User: What surface does my 64-residue minibinder cover on its target, a response regulator from Rhizobiaceae?

Target: MYSRTVLVVDDEPLIRMLLMEALEDEGFHVLEASNVLEAVVVFGTHDIDALVTDVDMPGPLNGFDLVDLVAKQGRRIAIVVTSGRHLGGDRVLPSSSKFLPKPYLISEVVEALAEVVPIETSLAS

Starting binder: SKTRAEKLQELSELLLQAKKEGNKTFTFVFDSPKDPNKVLKIYATVDKNGEIDLIARVVPASDQ

Co-folded model of the target and the binder:
Amino acid sequence: MYSRTVLVVDDEPLIRMLLMEALEDEGFHVLEASNVLEAVVVFGTHDIDALVTDVDMPGPLNGFDLVDLVAKQGRRIAIVVTSGRHLGGDRVLPSSSKFLPKPYLISEVVEALAEVVPIETSLAS
Amino acid sequence: SKTRAEKLQELSELLLQAKKEGNKTFTFVFDSPKDPNKVLKIYATVDKNGEIDLIARVVPASDQ
Repeated sequence: MYSRTVLVVDDEPLIRMLLMEALEDEGFHVLEASNVLEAVVVFGTHDIDALVTDVDMPGPLNGFDLVDLVAKQGRRIAIVVTSGRHLGGDRVLPSSSKFLPKPYLISEVVEALAEVVPIETSLAS
Repeated sequence: SKTRAEKLQELSELLLQAKKEGNKTFTFVFDSPKDPNKVLKIYATVDKNGEIDLIARVVPASDQ
């Protein structure tokens, strides 16, 4: 039995709370950050299996920049990118990522993570 | 003595200035909450076009 760790990155506190509650209900351990630089610090000090990030956040870097930084780490990280804009057609996302335009259902985030975060089910039987 | 929020603000300001200048490389350090003998070290590179690359590693505090 194992718990997967998800980092939720969004500058809106209510959105982070709703995602945290829903993901914890699904058995994830959830960490949070309010911007890209905080997310980098959390990512560097914890073992993260998945990232859920908004695009538009204050500071010198946005959620797409965060995705690129995480992808460079060499670990397989499942990524869900959420945005209030229409689908961004110019950006290439890593193969283990999905784009969810706002408004999204919390269940859509959970479902997207389940599709890209493999849960180890190897049982000796 | 500085809080994590204050250090994050400092790092943000350093990166914004480096984007303006281009061709900057520097490091920045955060305390590790899990191990007081280690720090999180951020290696920042900003190229001539202002593109930021960050690498974060947990290293022994003595390697400062």

Expert: It covers a largely nonpolar patch formed by the target helix carrying L37, E38, V41, G44 and T45, the loop residues P60 and L61, and the helical residues L69 and K72.

From the binder's first helix, L8, L11 and L15 gather around target L37, while L15 and L16 meet P60. From its strands, F30 and L40 rest against target V41, I52 and L54 lie against L61, and D53 forms a salt bridge with K72. All structures and binding outcomes here are computed predictions, not measurements.

User: Does the I52W mutant still hold onto the target as well as before?

Expert: No, it is predicted to hold on less well. Binder I52, in the third strand, sits against target L61, and with tryptophan there the model finds no reliable placement. The large ring may not fit a space suited to isoleucine. I52 stays.

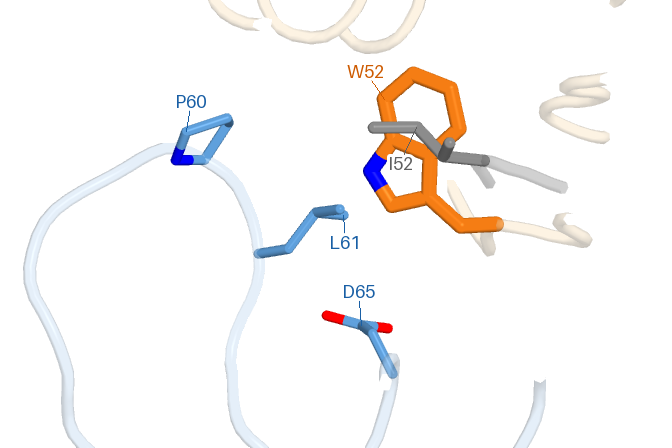
I52W is shown with target P60, L61 and D65, with the old side chain gray, the new one orange and target residues blue. The close-ups each come from a single predicted structure, whose polar contacts are dashed; a bond that most other predictions lack is treated as absent in the text.

User: Is there any binding benefit from L15W?

Expert: None. It is a large predicted liability. Binder L15, in the first helix, touches both target L37 and P60, whereas the mutant's bound arrangement is uncertain. Leucine plausibly fills the gap between the target's helix and loop, leaving too little room for tryptophan. The edit is dropped.

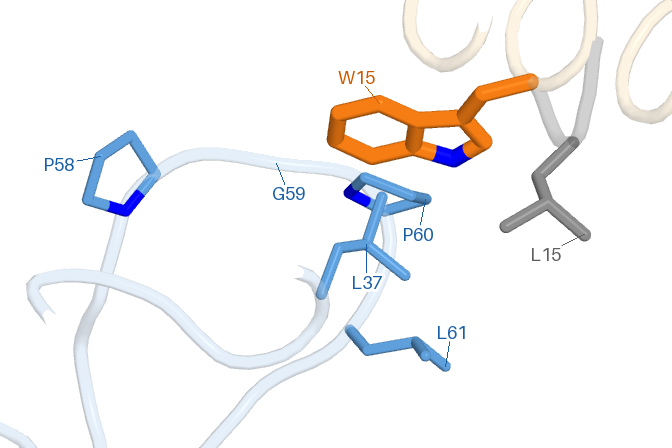
The L15W mutant is laid onto the earlier design's pose, beside target L37, P58, G59, P60 and L61.

User: Is K34Q worth synthesizing if my goal is tighter binding?

Expert: Probably not, as predicted binding looks unchanged. Lysine and glutamine at this binder loop position both only graze target T45 and H46, so the positive charge seems to add little. The starting sequence remains the best design so far.

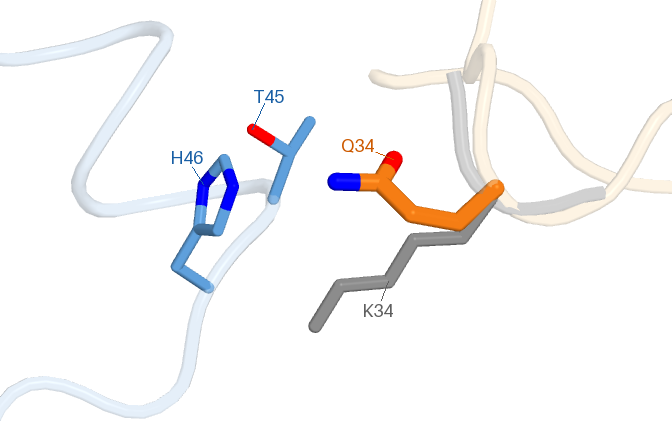
K34Q is shown near target T45 and H46.

User: Is binding diminished in the S32Y mutant?

Expert: No, it is predicted to be greatly enhanced. Serine in this binder loop has no lasting contact with the target, while tyrosine reaches T45. Binder K34 also gains a salt bridge with target D47. The longer side chain probably helps seat the loop against the end of the target helix. S32Y is carried forward.

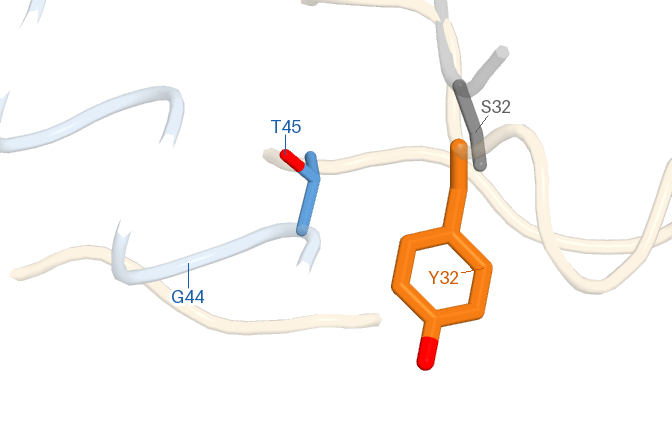
S32Y is shown with target G44 and T45.

User: Is adding A56L likely to make the binder stickier?

Expert: Yes, it is predicted to be stickier. Alanine in the binder's third strand hardly reaches target V40. Leucine nestles against both V40 and L69, and binder L54 gains contact with V40 too. This suggests that the larger side chain fills spare nonpolar space. The best design so far is now S32Y/A56L.

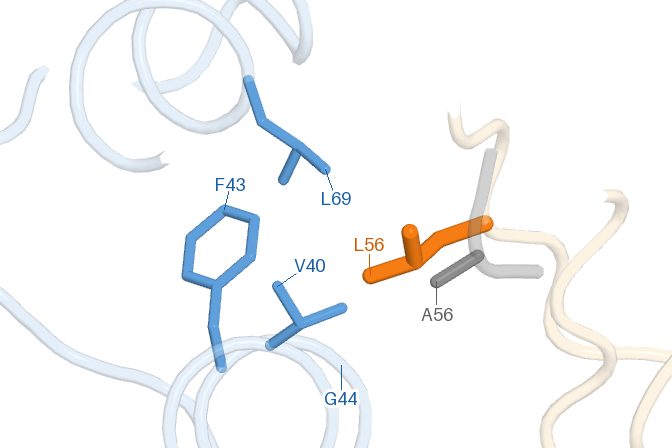
A56L is shown among target V40, F43, G44 and L69.

User: Does V58M make the association with the target less stable?

Expert: No, computed stability is about the same. Farther along the binder's third strand, valine only brushes target G44, and methionine does likewise. Glycine offers no side chain to meet, which may be why extra length gains nothing. V58 stays.

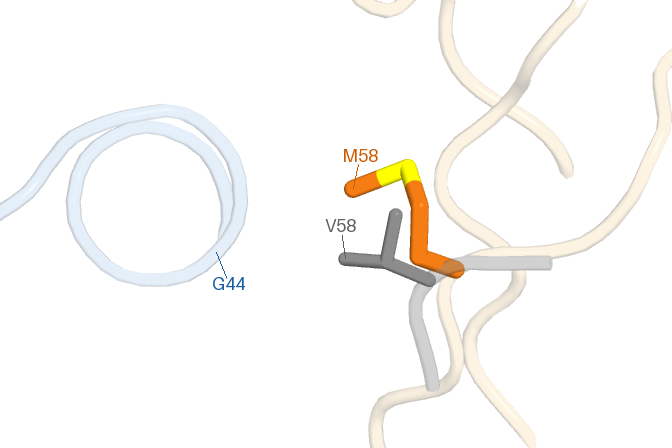
V58M is shown beside target G44.

User: Does the K34P mutant hold on as well as the best design so far?

Expert: Yes, just as well in the prediction. The binder loop loses its salt bridge to target D47, and proline makes only glancing contact with T45. Charge pairs exposed to water often contribute little, and this one seems unlikely to be the main source of the gain from S32Y. K34 is retained.

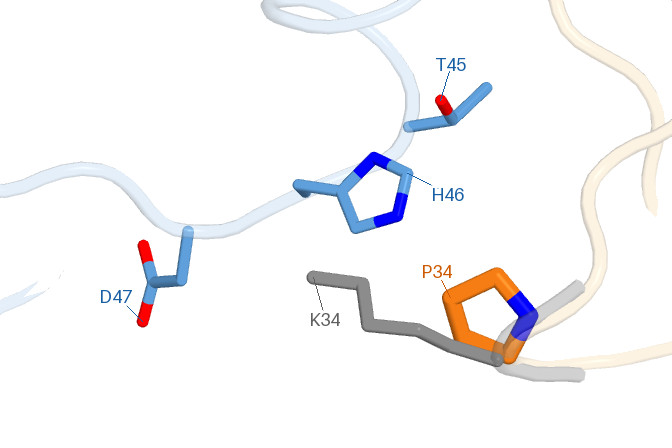
K34P is shown with target T45, H46 and D47.

User: Does P33I bring any binding benefit?

Expert: None, and it is predicted to be a liability. Proline in the binder loop leans on target T45, while isoleucine only skims T45 and H46. Binder I52 also loses a contact with target P60. Proline restricts the backbone, so it may hold the loop in a shape that suits the target. P33 stays.

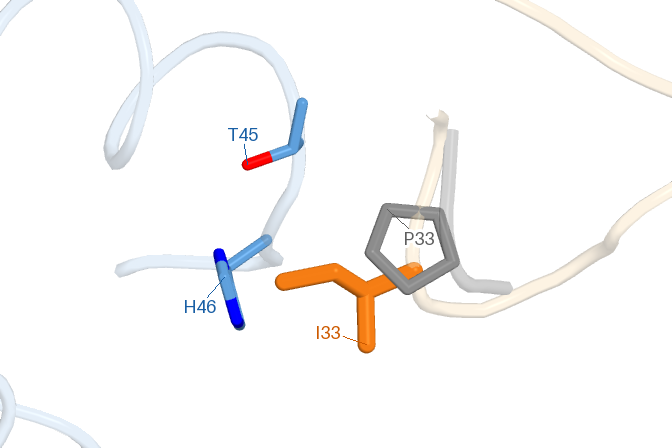
P33I is shown near target T45 and H46.

User: Would V29E be worth making for tighter binding?

Expert: Probably not, since modelled binding is about the same. Neither valine nor glutamate at this position in the binder's first strand keeps contact with the target. Binder L54 loses touch with target L61, at no evident cost. The edit is not kept.

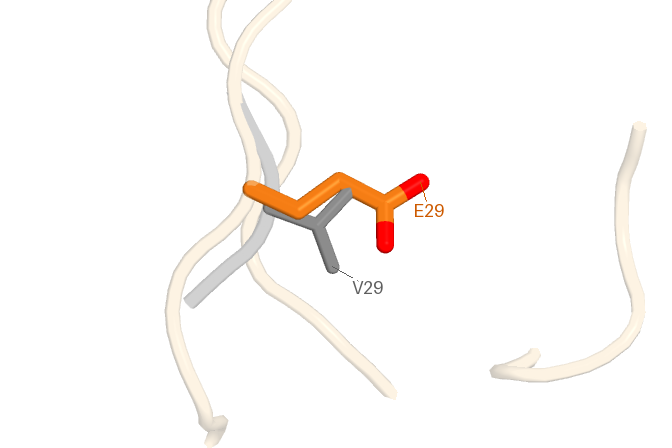
V29E is shown with no target residue close enough to be drawn.

User: Does R4D diminish binding?

Expert: No, predicted binding is undiminished. Arginine in the binder's first helix lies against target V41, and the shorter aspartate makes no persistent contact. That contact appears dispensable, but removing it brings no gain, so R4 remains.

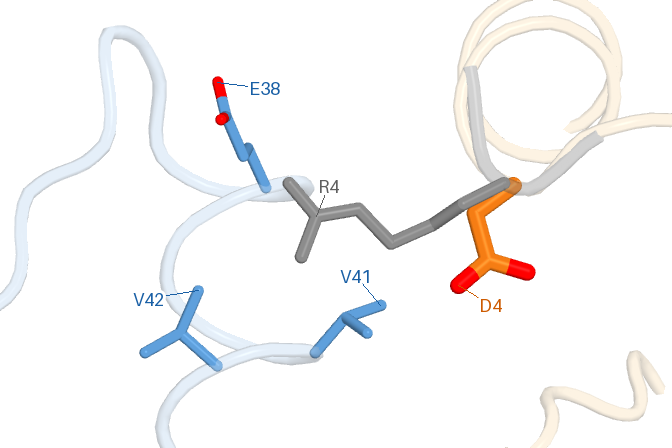
R4D is shown with target E38, V41 and V42.

User: Should I expect L54I to make the binder stickier?

Expert: No, binding is expected to be unchanged. Leucine in the binder's third strand meets target V40, L61 and L69. Isoleucine, which branches closer to the backbone, keeps only L69, and binder L56 loses its own contact with L69. The contacts do not explain why this thinner packing is tolerated. L54 stays.

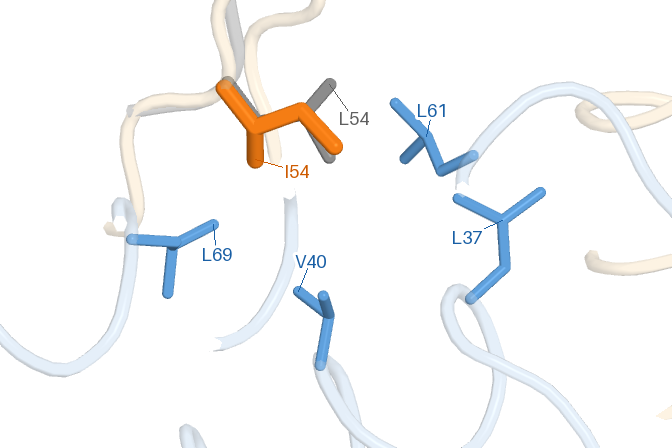
L54I is shown among target L37, V40, L61 and L69.

User: Does L8W make the association less stable?

Expert: Yes, it is predicted to become far less stable. Leucine in the binder's first helix rests on target L37 and E38. Tryptophan keeps E38 but trades L37 for the polar N35. The ring probably cannot settle where leucine does, and so gives up a useful hydrophobic contact. L8 is retained.

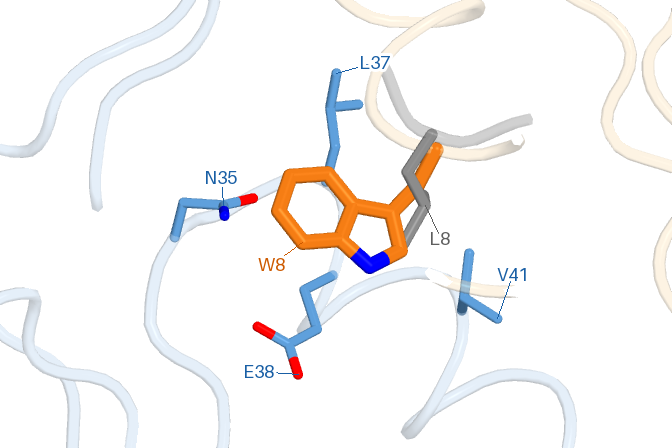
L8W is shown with target N35, L37, E38 and V41.

User: Does the L11M mutant still hold on as well?

Expert: Yes, and it is predicted to hold on even better. Both side chains reach from the binder's first helix to target L37, and binder L54 loses contact with target L69, so the contacts alone do not account for the gain. Flexible, unbranched methionine may mould itself to L37 more closely. The best design so far becomes L11M/S32Y/A56L.

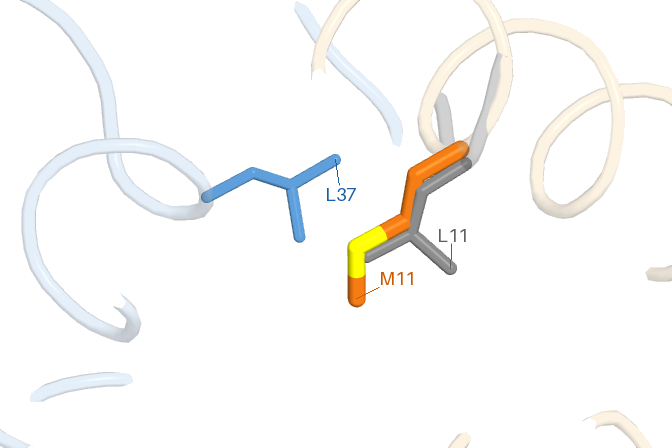
L11M is shown beside target L37.

User: Is there any benefit from I42V?

Expert: No benefit and no harm are predicted. Isoleucine in the binder's second strand lightly touches target V40 and V41, and the smaller valine no longer keeps that contact. There was apparently little to lose. I42 stays.

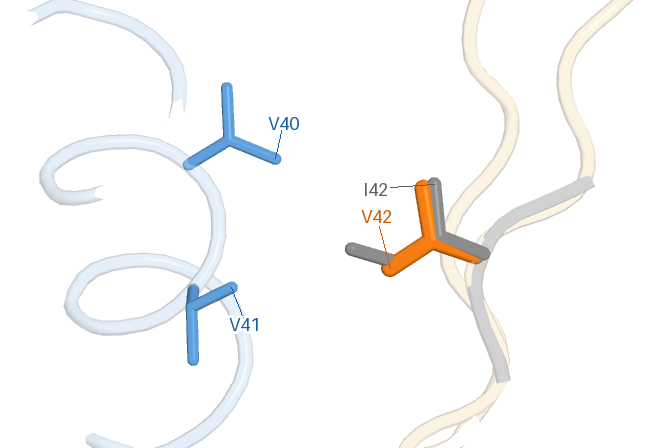
I42V is shown near target V40 and V41.

User: With M11 in place, is R4D worth synthesizing for tighter binding?

Expert: Probably not, because computed binding again looks unchanged. In this design binder R4 forms a salt bridge with target E38, while aspartate has no stable partner. Whether arginine meets V41 or E38, it seems to contribute little. The edit is left out.

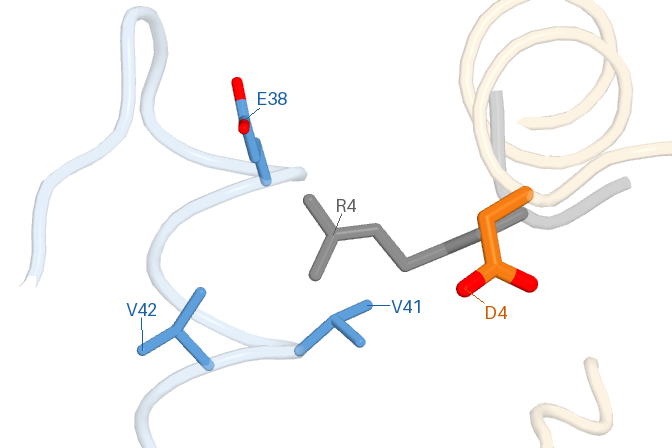
R4D is shown alongside target E38, V41 and V42.

User: Is binding diminished by Y32E?

Expert: No, it is undiminished in the model. Glutamate in the binder loop lies against target T45 as tyrosine does, although binder K34 loses its salt bridge to target D47. Taken with the poorer result for serine, this suggests that reaching T45 matters more than having an aromatic ring. Y32 is kept.

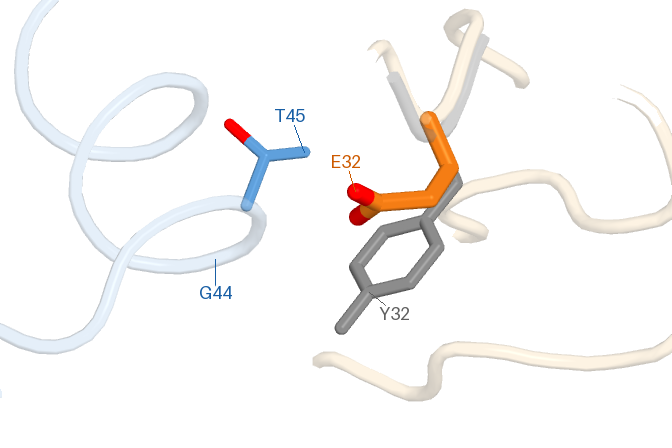
Y32E is shown with target G44 and T45.

User: Is D31E likely to make the binder stickier?

Expert: No, predicted binding stays about the same. At the end of the binder's first strand, both acidic side chains only graze target T45. Binder L54 regains contact with target L69, without a clear benefit. D31 stays.

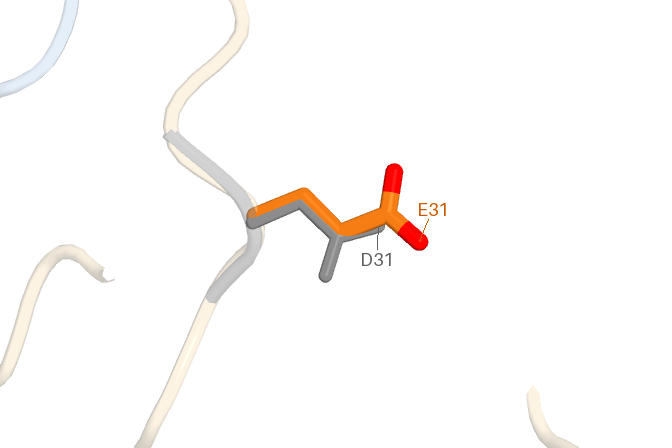
D31E is shown with no target residue near enough to be drawn.

User: Which design comes out best overall?

Expert: L11M/S32Y/A56L does. It is predicted to bind far better than the start, and its interface is modelled with confidence.

Its sequence: SKTRAEKLQEMSELLLQAKKEGNKTFTFVFDYPKDPNKVLKIYATVDKNGEIDLILRVVPASDQ

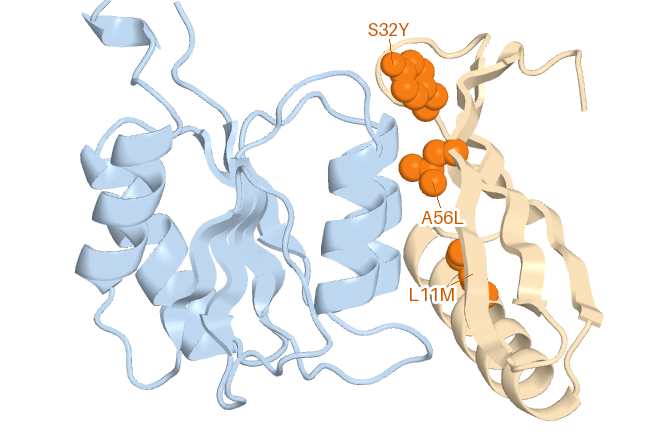
The whole final complex is shown with the target pale blue, the binder pale orange and the side chains of L11M/S32Y/A56L as orange spheres.

User: What does this target want from a binder?

Expert: The predictions favor medium-sized, nonaromatic hydrophobic side chains over target L37, P60 and L61: leucine at binder positions 8 and 15, methionine at 11 and isoleucine at 52. At binder position 56 they prefer leucine to alanine, apparently because it reaches target V40 and L69, while 54 accepts leucine or isoleucine. Near target T45, they favor proline at binder position 33 and a side chain at 32 long enough to make contact, either tyrosine or glutamate.

Binder L16, K19, F30, L40 and D53 also line the final interface, but no mutant tests them. The salt bridges from binder R4 and K34 look optional, and the edits at 29, 31, 42 and 58 make little predicted difference. The changes to avoid are isoleucine in place of binder P33 and tryptophan at 52 or, above all, at 8 or 15.